Side-chain choices in a minibinder against a phage head-tail connector protein

The target is a phage gp6-like head-tail connector protein from Vallitalea, possibly a single domain of it. Its site spans helices and neighboring loops, with hydrophobic side chains lying among polar and charged ones.

Target sequence: MIVALEEVKKHLRIETNEDDEIIKLMIGGADSFVRSAVDSEVNENDERAKMVCLFLITDMYENRGLVTEKSNSKIRDIAKMMLLQL

Starting minibinder, 91 residues: SKEKEERLDVIFEVLWNIPRILSILDSGVDEDSEEFKEAAKIVEEIMTKLEEKMPGFPSLEEIMEELGIKEITKKSLKEILKKIVEFIQNQ

In silico complex, binder last:
């Protein structure tokens, strides 16, 4: 995994365990997105790859209570552009 | 490639919907509610796209059979979501 549960919780300043299950699912999804987007093997210690995962997870976690019928193509495209900087 | 872009779009859609679905499932709504029915519908729509865009991806029915699930409940839908992410990670 590019990011661990405790890294995400530290980044989001989460001090409880109530959302651990949702965060783990978001970590798995973000990890898969980054690994699928990069043609080469991803270095799990690459700070840029970590930043992309944290960017995705932060947006989804902070917006988890918002009901919207549209996927957020802007966030996807920003994440893809960040991965091109690698 | 065009195939790679389509896979990325589907993976992102799964990722974007996870917090919405889990928010509904963690609420106090019952399984007769419109909110729960919407959560189940979103999972079915995601599965349709995964089957179309990711060759060899299991169907919803195959996932349910593997997990021993006969009915869609708040608990079983969450387990289905976990399995979906697991399959994506193993691609």

Nothing here has been tested at the bench: the structures and all changes in binding are computed predictions.

At the start, the binder's first helix runs along target residues including L25, F33, M60 and R76, while its fourth helix meets the target's E21, L25 and G28. Each design makes substitutions in the parent, meaning the best binder so far.

The first design combines L8I, F12Q and I18E, and predicted binding is greatly reduced. In the parent, binder L8 lies against target F33 and A37, binder F12 against target F33, L56 and I75, and binder I18 against target L25. The variant cannot be placed reliably. Putting polar groups on hydrophobic surfaces is a plausible cause, though no single substitution can be blamed.

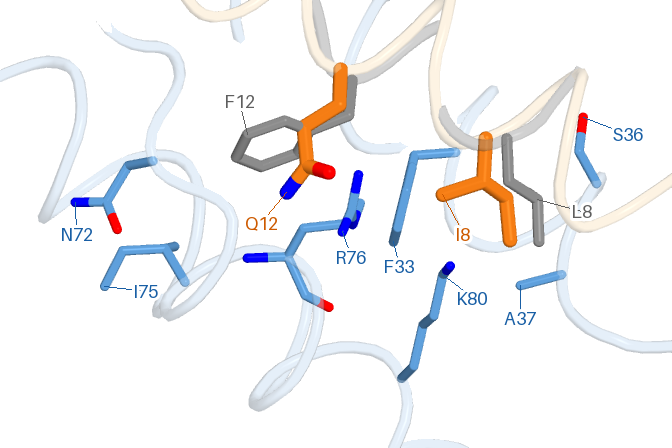
F12Q and L8I overlaid on the parent's pose, with old side chains in gray, new ones in orange and target residues, including F33, I75 and R76, in blue. Dashes in these pictures mark polar contacts in a single prediction; a bond that most other predictions lack is treated as absent in the text.

With L8A alone, predicted binding is improved. Alanine keeps the leucine's contacts with target F33, S36 and A37 and gives up the one with K80. Nearby, binder I11 reaches target S32, and binder K4 moves its hydrogen bond from the backbone of target A37 to V38, losing its salt bridge to D39. A smaller side chain may let the helix settle more comfortably. This design becomes the parent.

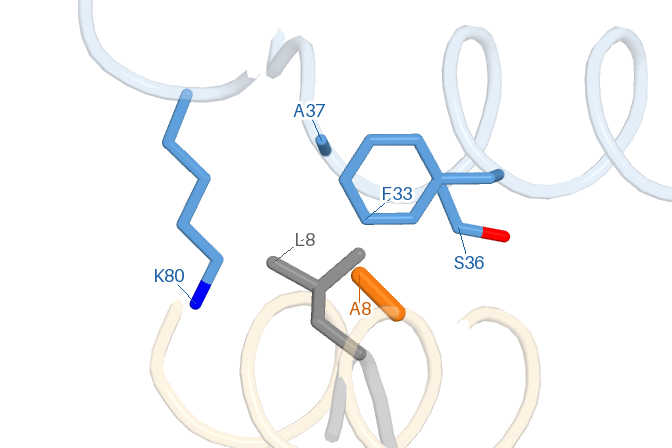
L8A beside target F33, S36, A37 and K80.

L22T leaves predicted binding essentially unchanged. Threonine touches target I22 as leucine does, perhaps because its methyl group preserves enough nonpolar surface. The parent keeps its leucine.

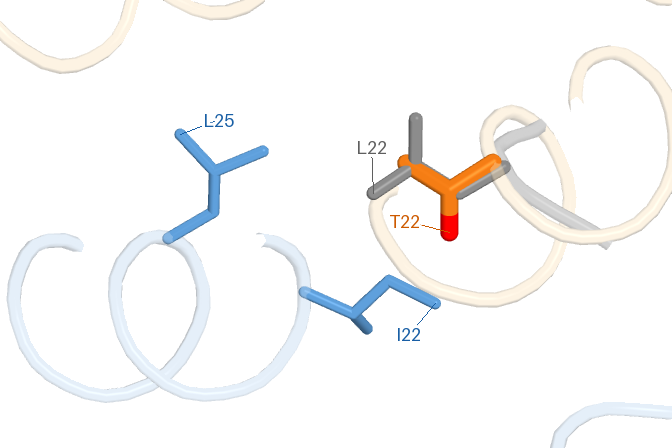
L22T with target I22 and L25.

Together, E5I, A8G and R20Q sharply reduce predicted binding. Binder position 5 only grazes target K80 with either side chain. The glutamine trades the arginine's contact with target V67 for hydrogen bonds to the backbone of M60, R64 and G65, but glycine loses most of the alanine's packing around target F33. Glycine also tends to destabilize helices, so it may outweigh those new bonds.

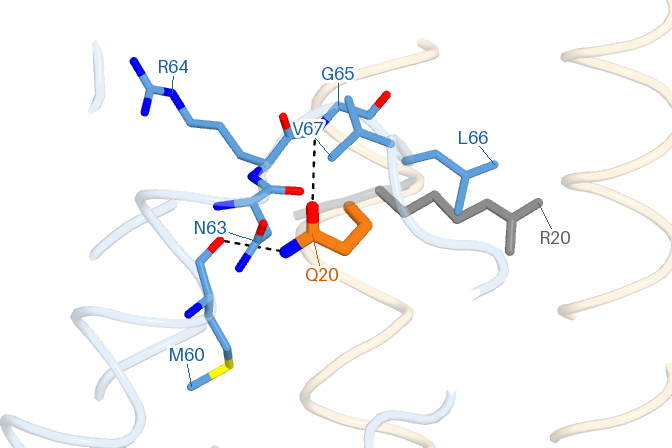
R20Q near target M60, R64, G65 and V67.

For D9P, F12Y and L15F, predicted binding is greatly reduced. Proline removes the aspartate's salt bridges to target R76 and K80, and may distort the helix. Tyrosine adds a hydrogen bond to target D59 but leaves N72 and I75, while the new phenylalanine shifts from target M26 and A30 toward L25 and G28. Any of these changes could contribute.

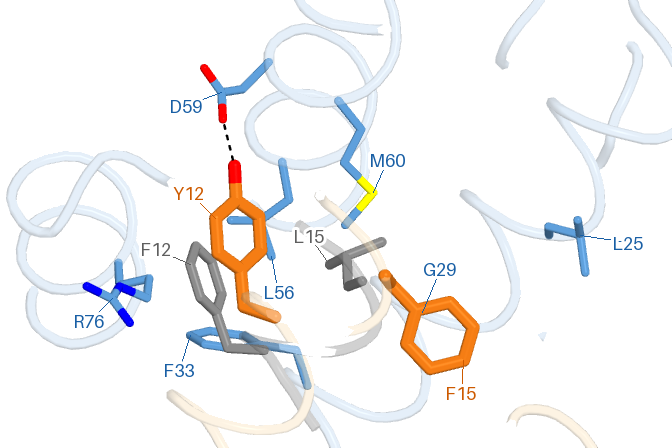
F12Y and L15F among target L25, G29, F33, D59 and M60.

The next design carries I11K, D26T and I88M, and predicted binding improves. Lysine retains the isoleucine's packing against target S32 and F33 and adds hydrogen bonds to S32 and S36. Its hydrocarbon stem and polar tip seem suited to an aromatic ring bordered by serines. Binder position 88, previously just brushing target S32, now hydrogen-bonds to it through the backbone, and position 26 has no lasting contact either way. The credit cannot be divided, and all three pass into the parent.

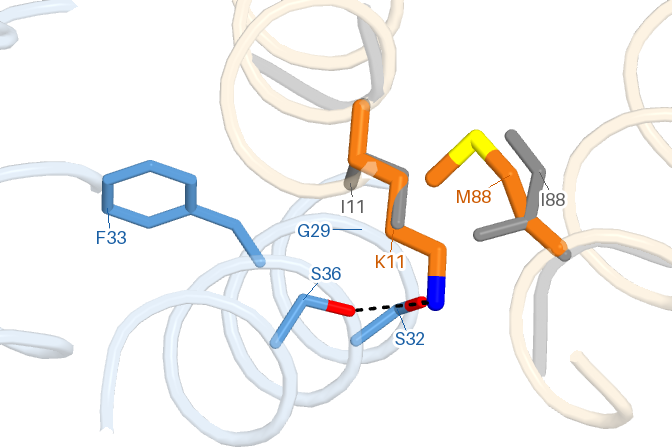
I11K and I88M with target S32, F33 and S36.

P19G reduces predicted binding by a wide margin. The proline ring rests against target M26, M60 and R64, whereas glycine only skims R64 and G65. Binder F12 also loses target M60, and binder D9 its salt bridge to target R76. Although proline is often unwelcome in a helix, here it probably supplies both packing and a useful backbone shape.

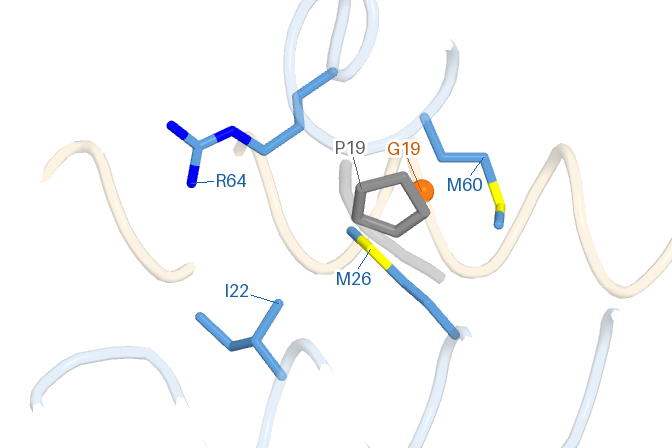
P19G facing target M26, M60 and R64.

Predicted binding is improved by L15M. Methionine keeps the leucine's contacts with target G29, A30 and M60 and exchanges M26 for L56, while binder F12 loses touch with target M60. A flexible, unbranched chain may reach further into this hydrophobic patch. The substitution is carried forward.

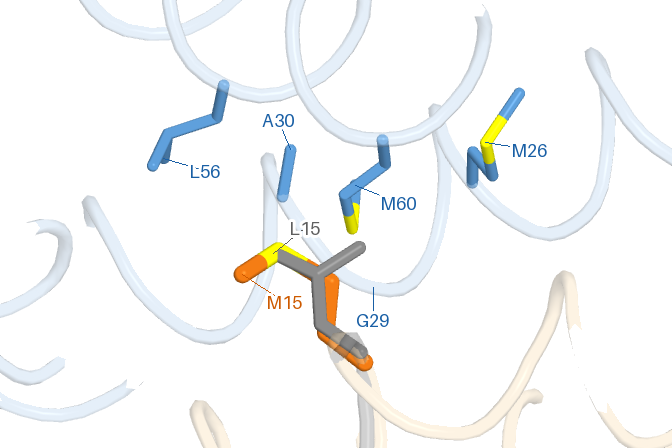
L15M among target M26, G29, A30, L56 and M60.

When K4R, P19K and L22N are combined, predicted binding is reduced. Arginine loses the hydrogen bonds that binder K4 makes to the backbone of target S36 and V38. Lysine at position 19 gives up the proline's contacts with target M26 and R64 but forms a salt bridge with D59, and asparagine keeps target I22 while losing L25. The new charge pair apparently does not repay these losses.

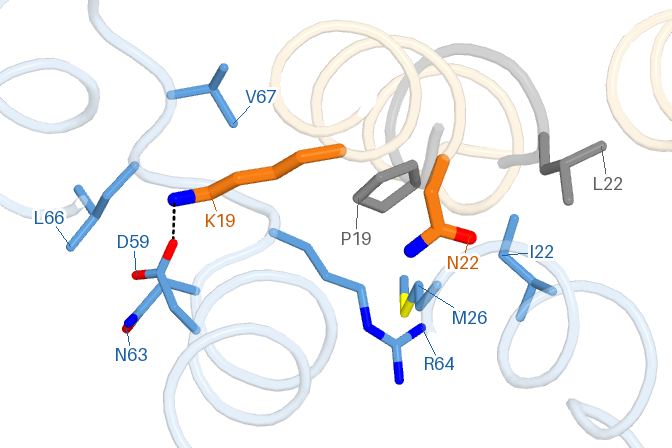
P19K and L22N near target I22, M26, D59 and R64.

A design with R7L, A8Q and K78M shows strongly reduced predicted binding. Binder position 7 has little contact to lose. Glutamine hydrogen-bonds to the backbone of target S36 but lacks the alanine's contact with F33, and methionine cannot keep the lysine's salt bridge to target E21. Crowding at position 8 and the missing charge are both reasonable suspects.

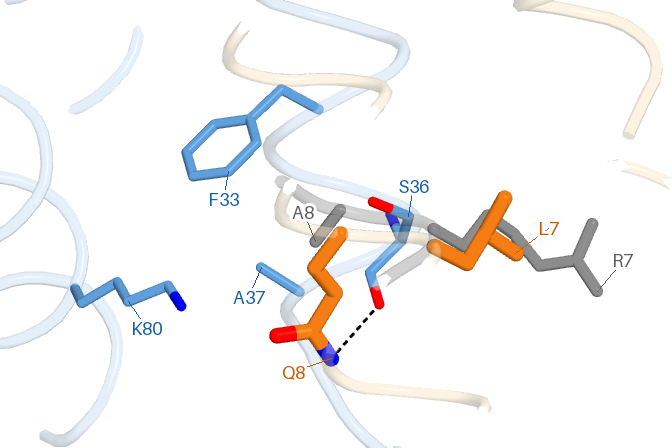
A8Q and R7L beside target F33, S36 and A37.

R7K, E13D and R20Y together improve predicted binding. Unlike the glutamate, which has no stable partner, the shorter aspartate hydrogen-bonds to target S71. Binder W16 and N17 also gain hydrogen bonds to the backbone of target E69 and K70, respectively. The new lysine and tyrosine only brush the target, so a better fit to this loop is a likely explanation, although E13D is not tested alone. The parent takes on all three.

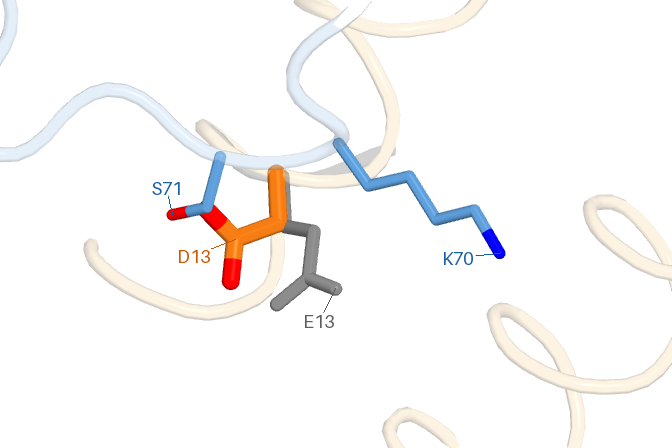
E13D with target K70 and S71.

With F12V, W16N and I18Y, predicted binding is severely reduced. In the parent, the rings of F12 and W16 together cover target F33, M60, V67, N72 and I75. Their smaller replacements hardly reach the target, and the binder shifts its position. Tyrosine keeps the isoleucine's contact with target L25 and adds a hydrogen bond to its backbone, which seems a poor exchange for so much aromatic packing.

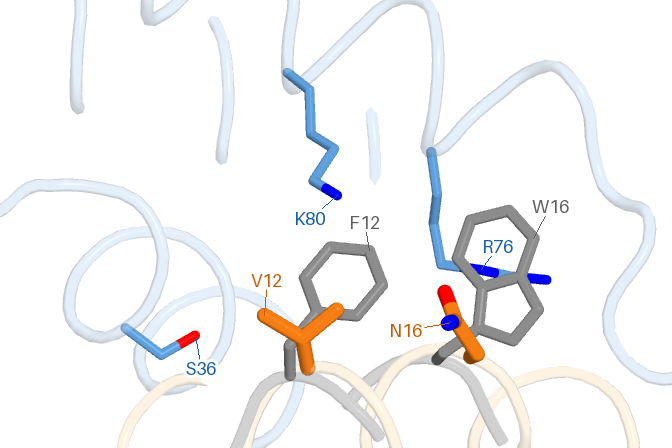
W16N and F12V near target S36, R76 and K80, with the parent overlaid on the new pose.

On its own, W16M reduces predicted binding. Tryptophan spans target M60, V67, S71, N72 and I75 and hydrogen-bonds to the backbone of E69, while methionine retains only N72. Binder D13 and N17 lose their hydrogen bonds to the loop as well, suggesting that the broad indole ring supports its neighbors' interactions.

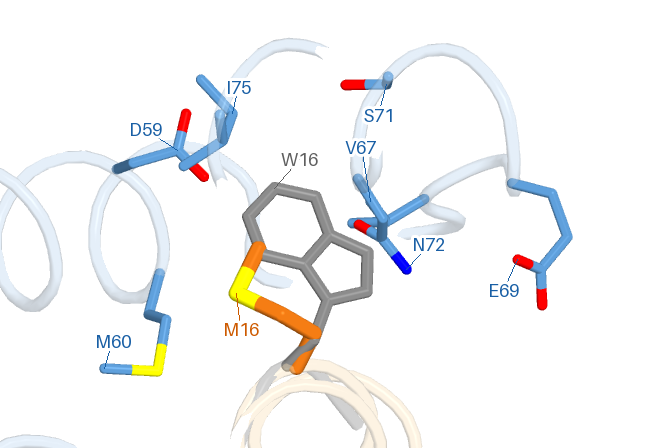
W16M among target M60, V67, E69, N72 and I75.

Predicted binding is greatly reduced with P19E. Glutamate still meets target M60 and hydrogen-bonds to the backbone of R64, but the proline's packing against M26 and R64 disappears. Binder M15 also loses target L56, and binder D13 its bond to target S71. As with glycine and lysine here, the result is consistent with a preference for proline's compact, nonpolar ring.

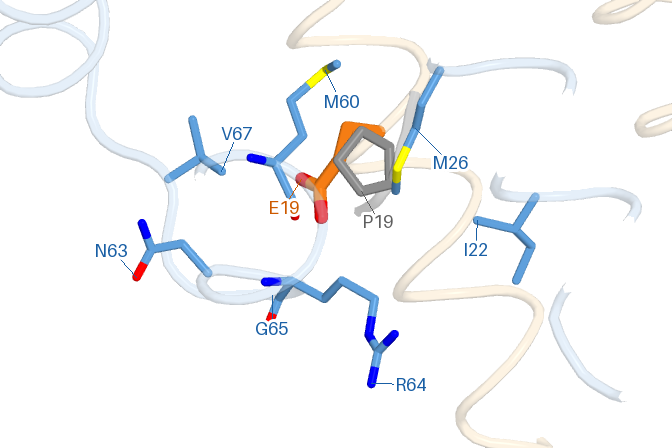
P19E facing target M26, M60 and R64.

W16S gives reduced predicted binding. Serine hydrogen-bonds to target N72 but lacks the tryptophan's wide contact surface, and the bonds from binder D13 and N17 to target S71 and K70 vanish again. Since neither a flexible hydrophobic chain nor a small polar one matches tryptophan, its size and shape probably matter.

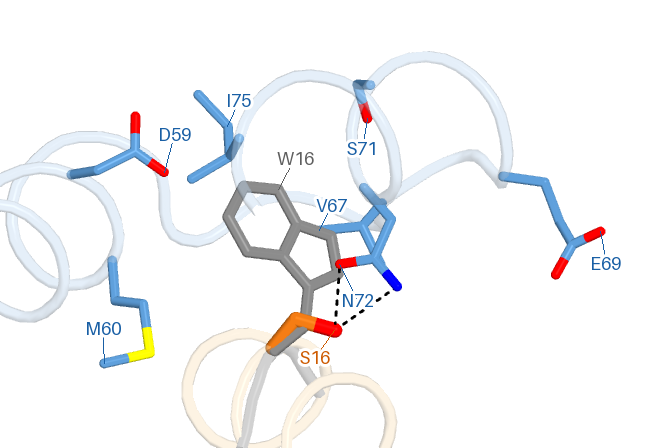
W16S with target V67, E69, S71 and N72.

Combining K4L, E45W and Q89D reduces predicted binding drastically. In the parent, binder K4 hydrogen-bonds to the backbone of target V38 and D39, binder E45 on the second helix pairs with target K70, and binder Q89 rests on target G28. The variant has no dependable modelled placement, so its contacts cannot explain the result, though leucine and tryptophan lack the charged groups those first interactions use.

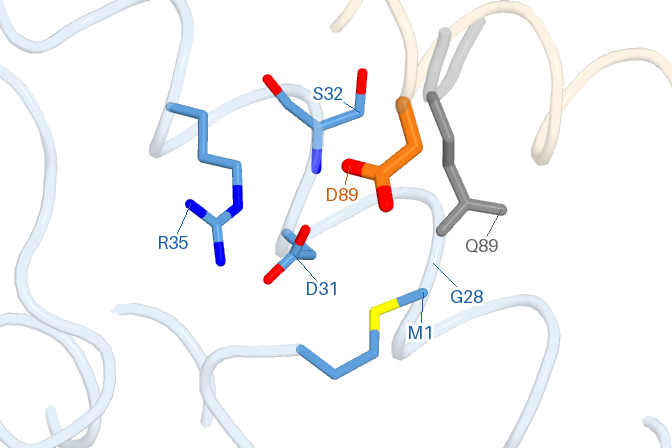
Q89D near target G28, D31, S32 and R35.

The best design overall is the parent carrying R7K, L8A, I11K, E13D, L15M, R20Y, D26T and I88M. Its predicted binding is greatly improved over the start, and its interface is modelled with confidence.

Final sequence: SKEKEEKADVKFDVMWNIPYILSILTSGVDEDSEEFKEAAKIVEEIMTKLEEKMPGFPSLEEIMEELGIKEITKKSLKEILKKIVEFMQNQ

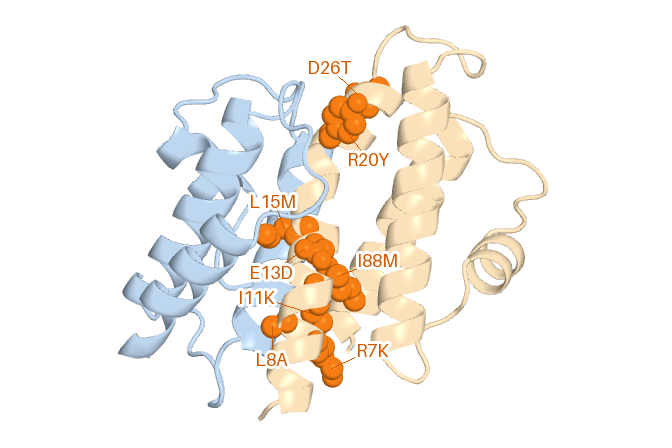
The whole final complex, with the target in pale blue, the binder in pale orange and side chains that differ from the start as orange spheres.

The predictions favor a binder whose first helix carries the interface with closely fitted side chains. Single substitutions give the clearest evidence: a small alanine at position 8 against target F33 and A37, a flexible methionine at 15 reaching target L56, a broad tryptophan at 16 along the target's V67 to N72 loop, and proline at 19 against target M26, M60 and R64. Binder position 22 accepts either leucine or threonine.

Combined substitutions suggest, less firmly, phenylalanine at binder position 12 and a set of well-placed polar groups. These are lysine at 11 for target S32 and S36, aspartate at 13 for target S71, aspartate at 9 for target R76 and K80, lysine at 4 for the target backbone around V38, glutamate at 45 for target K70, and lysine at 78 for target E21. The predictions disfavor shrinking the binder's central aromatic residues, replacing its P19, or removing its charge pairs, and they tend to penalize a new hydrogen bond when it comes at the cost of close packing.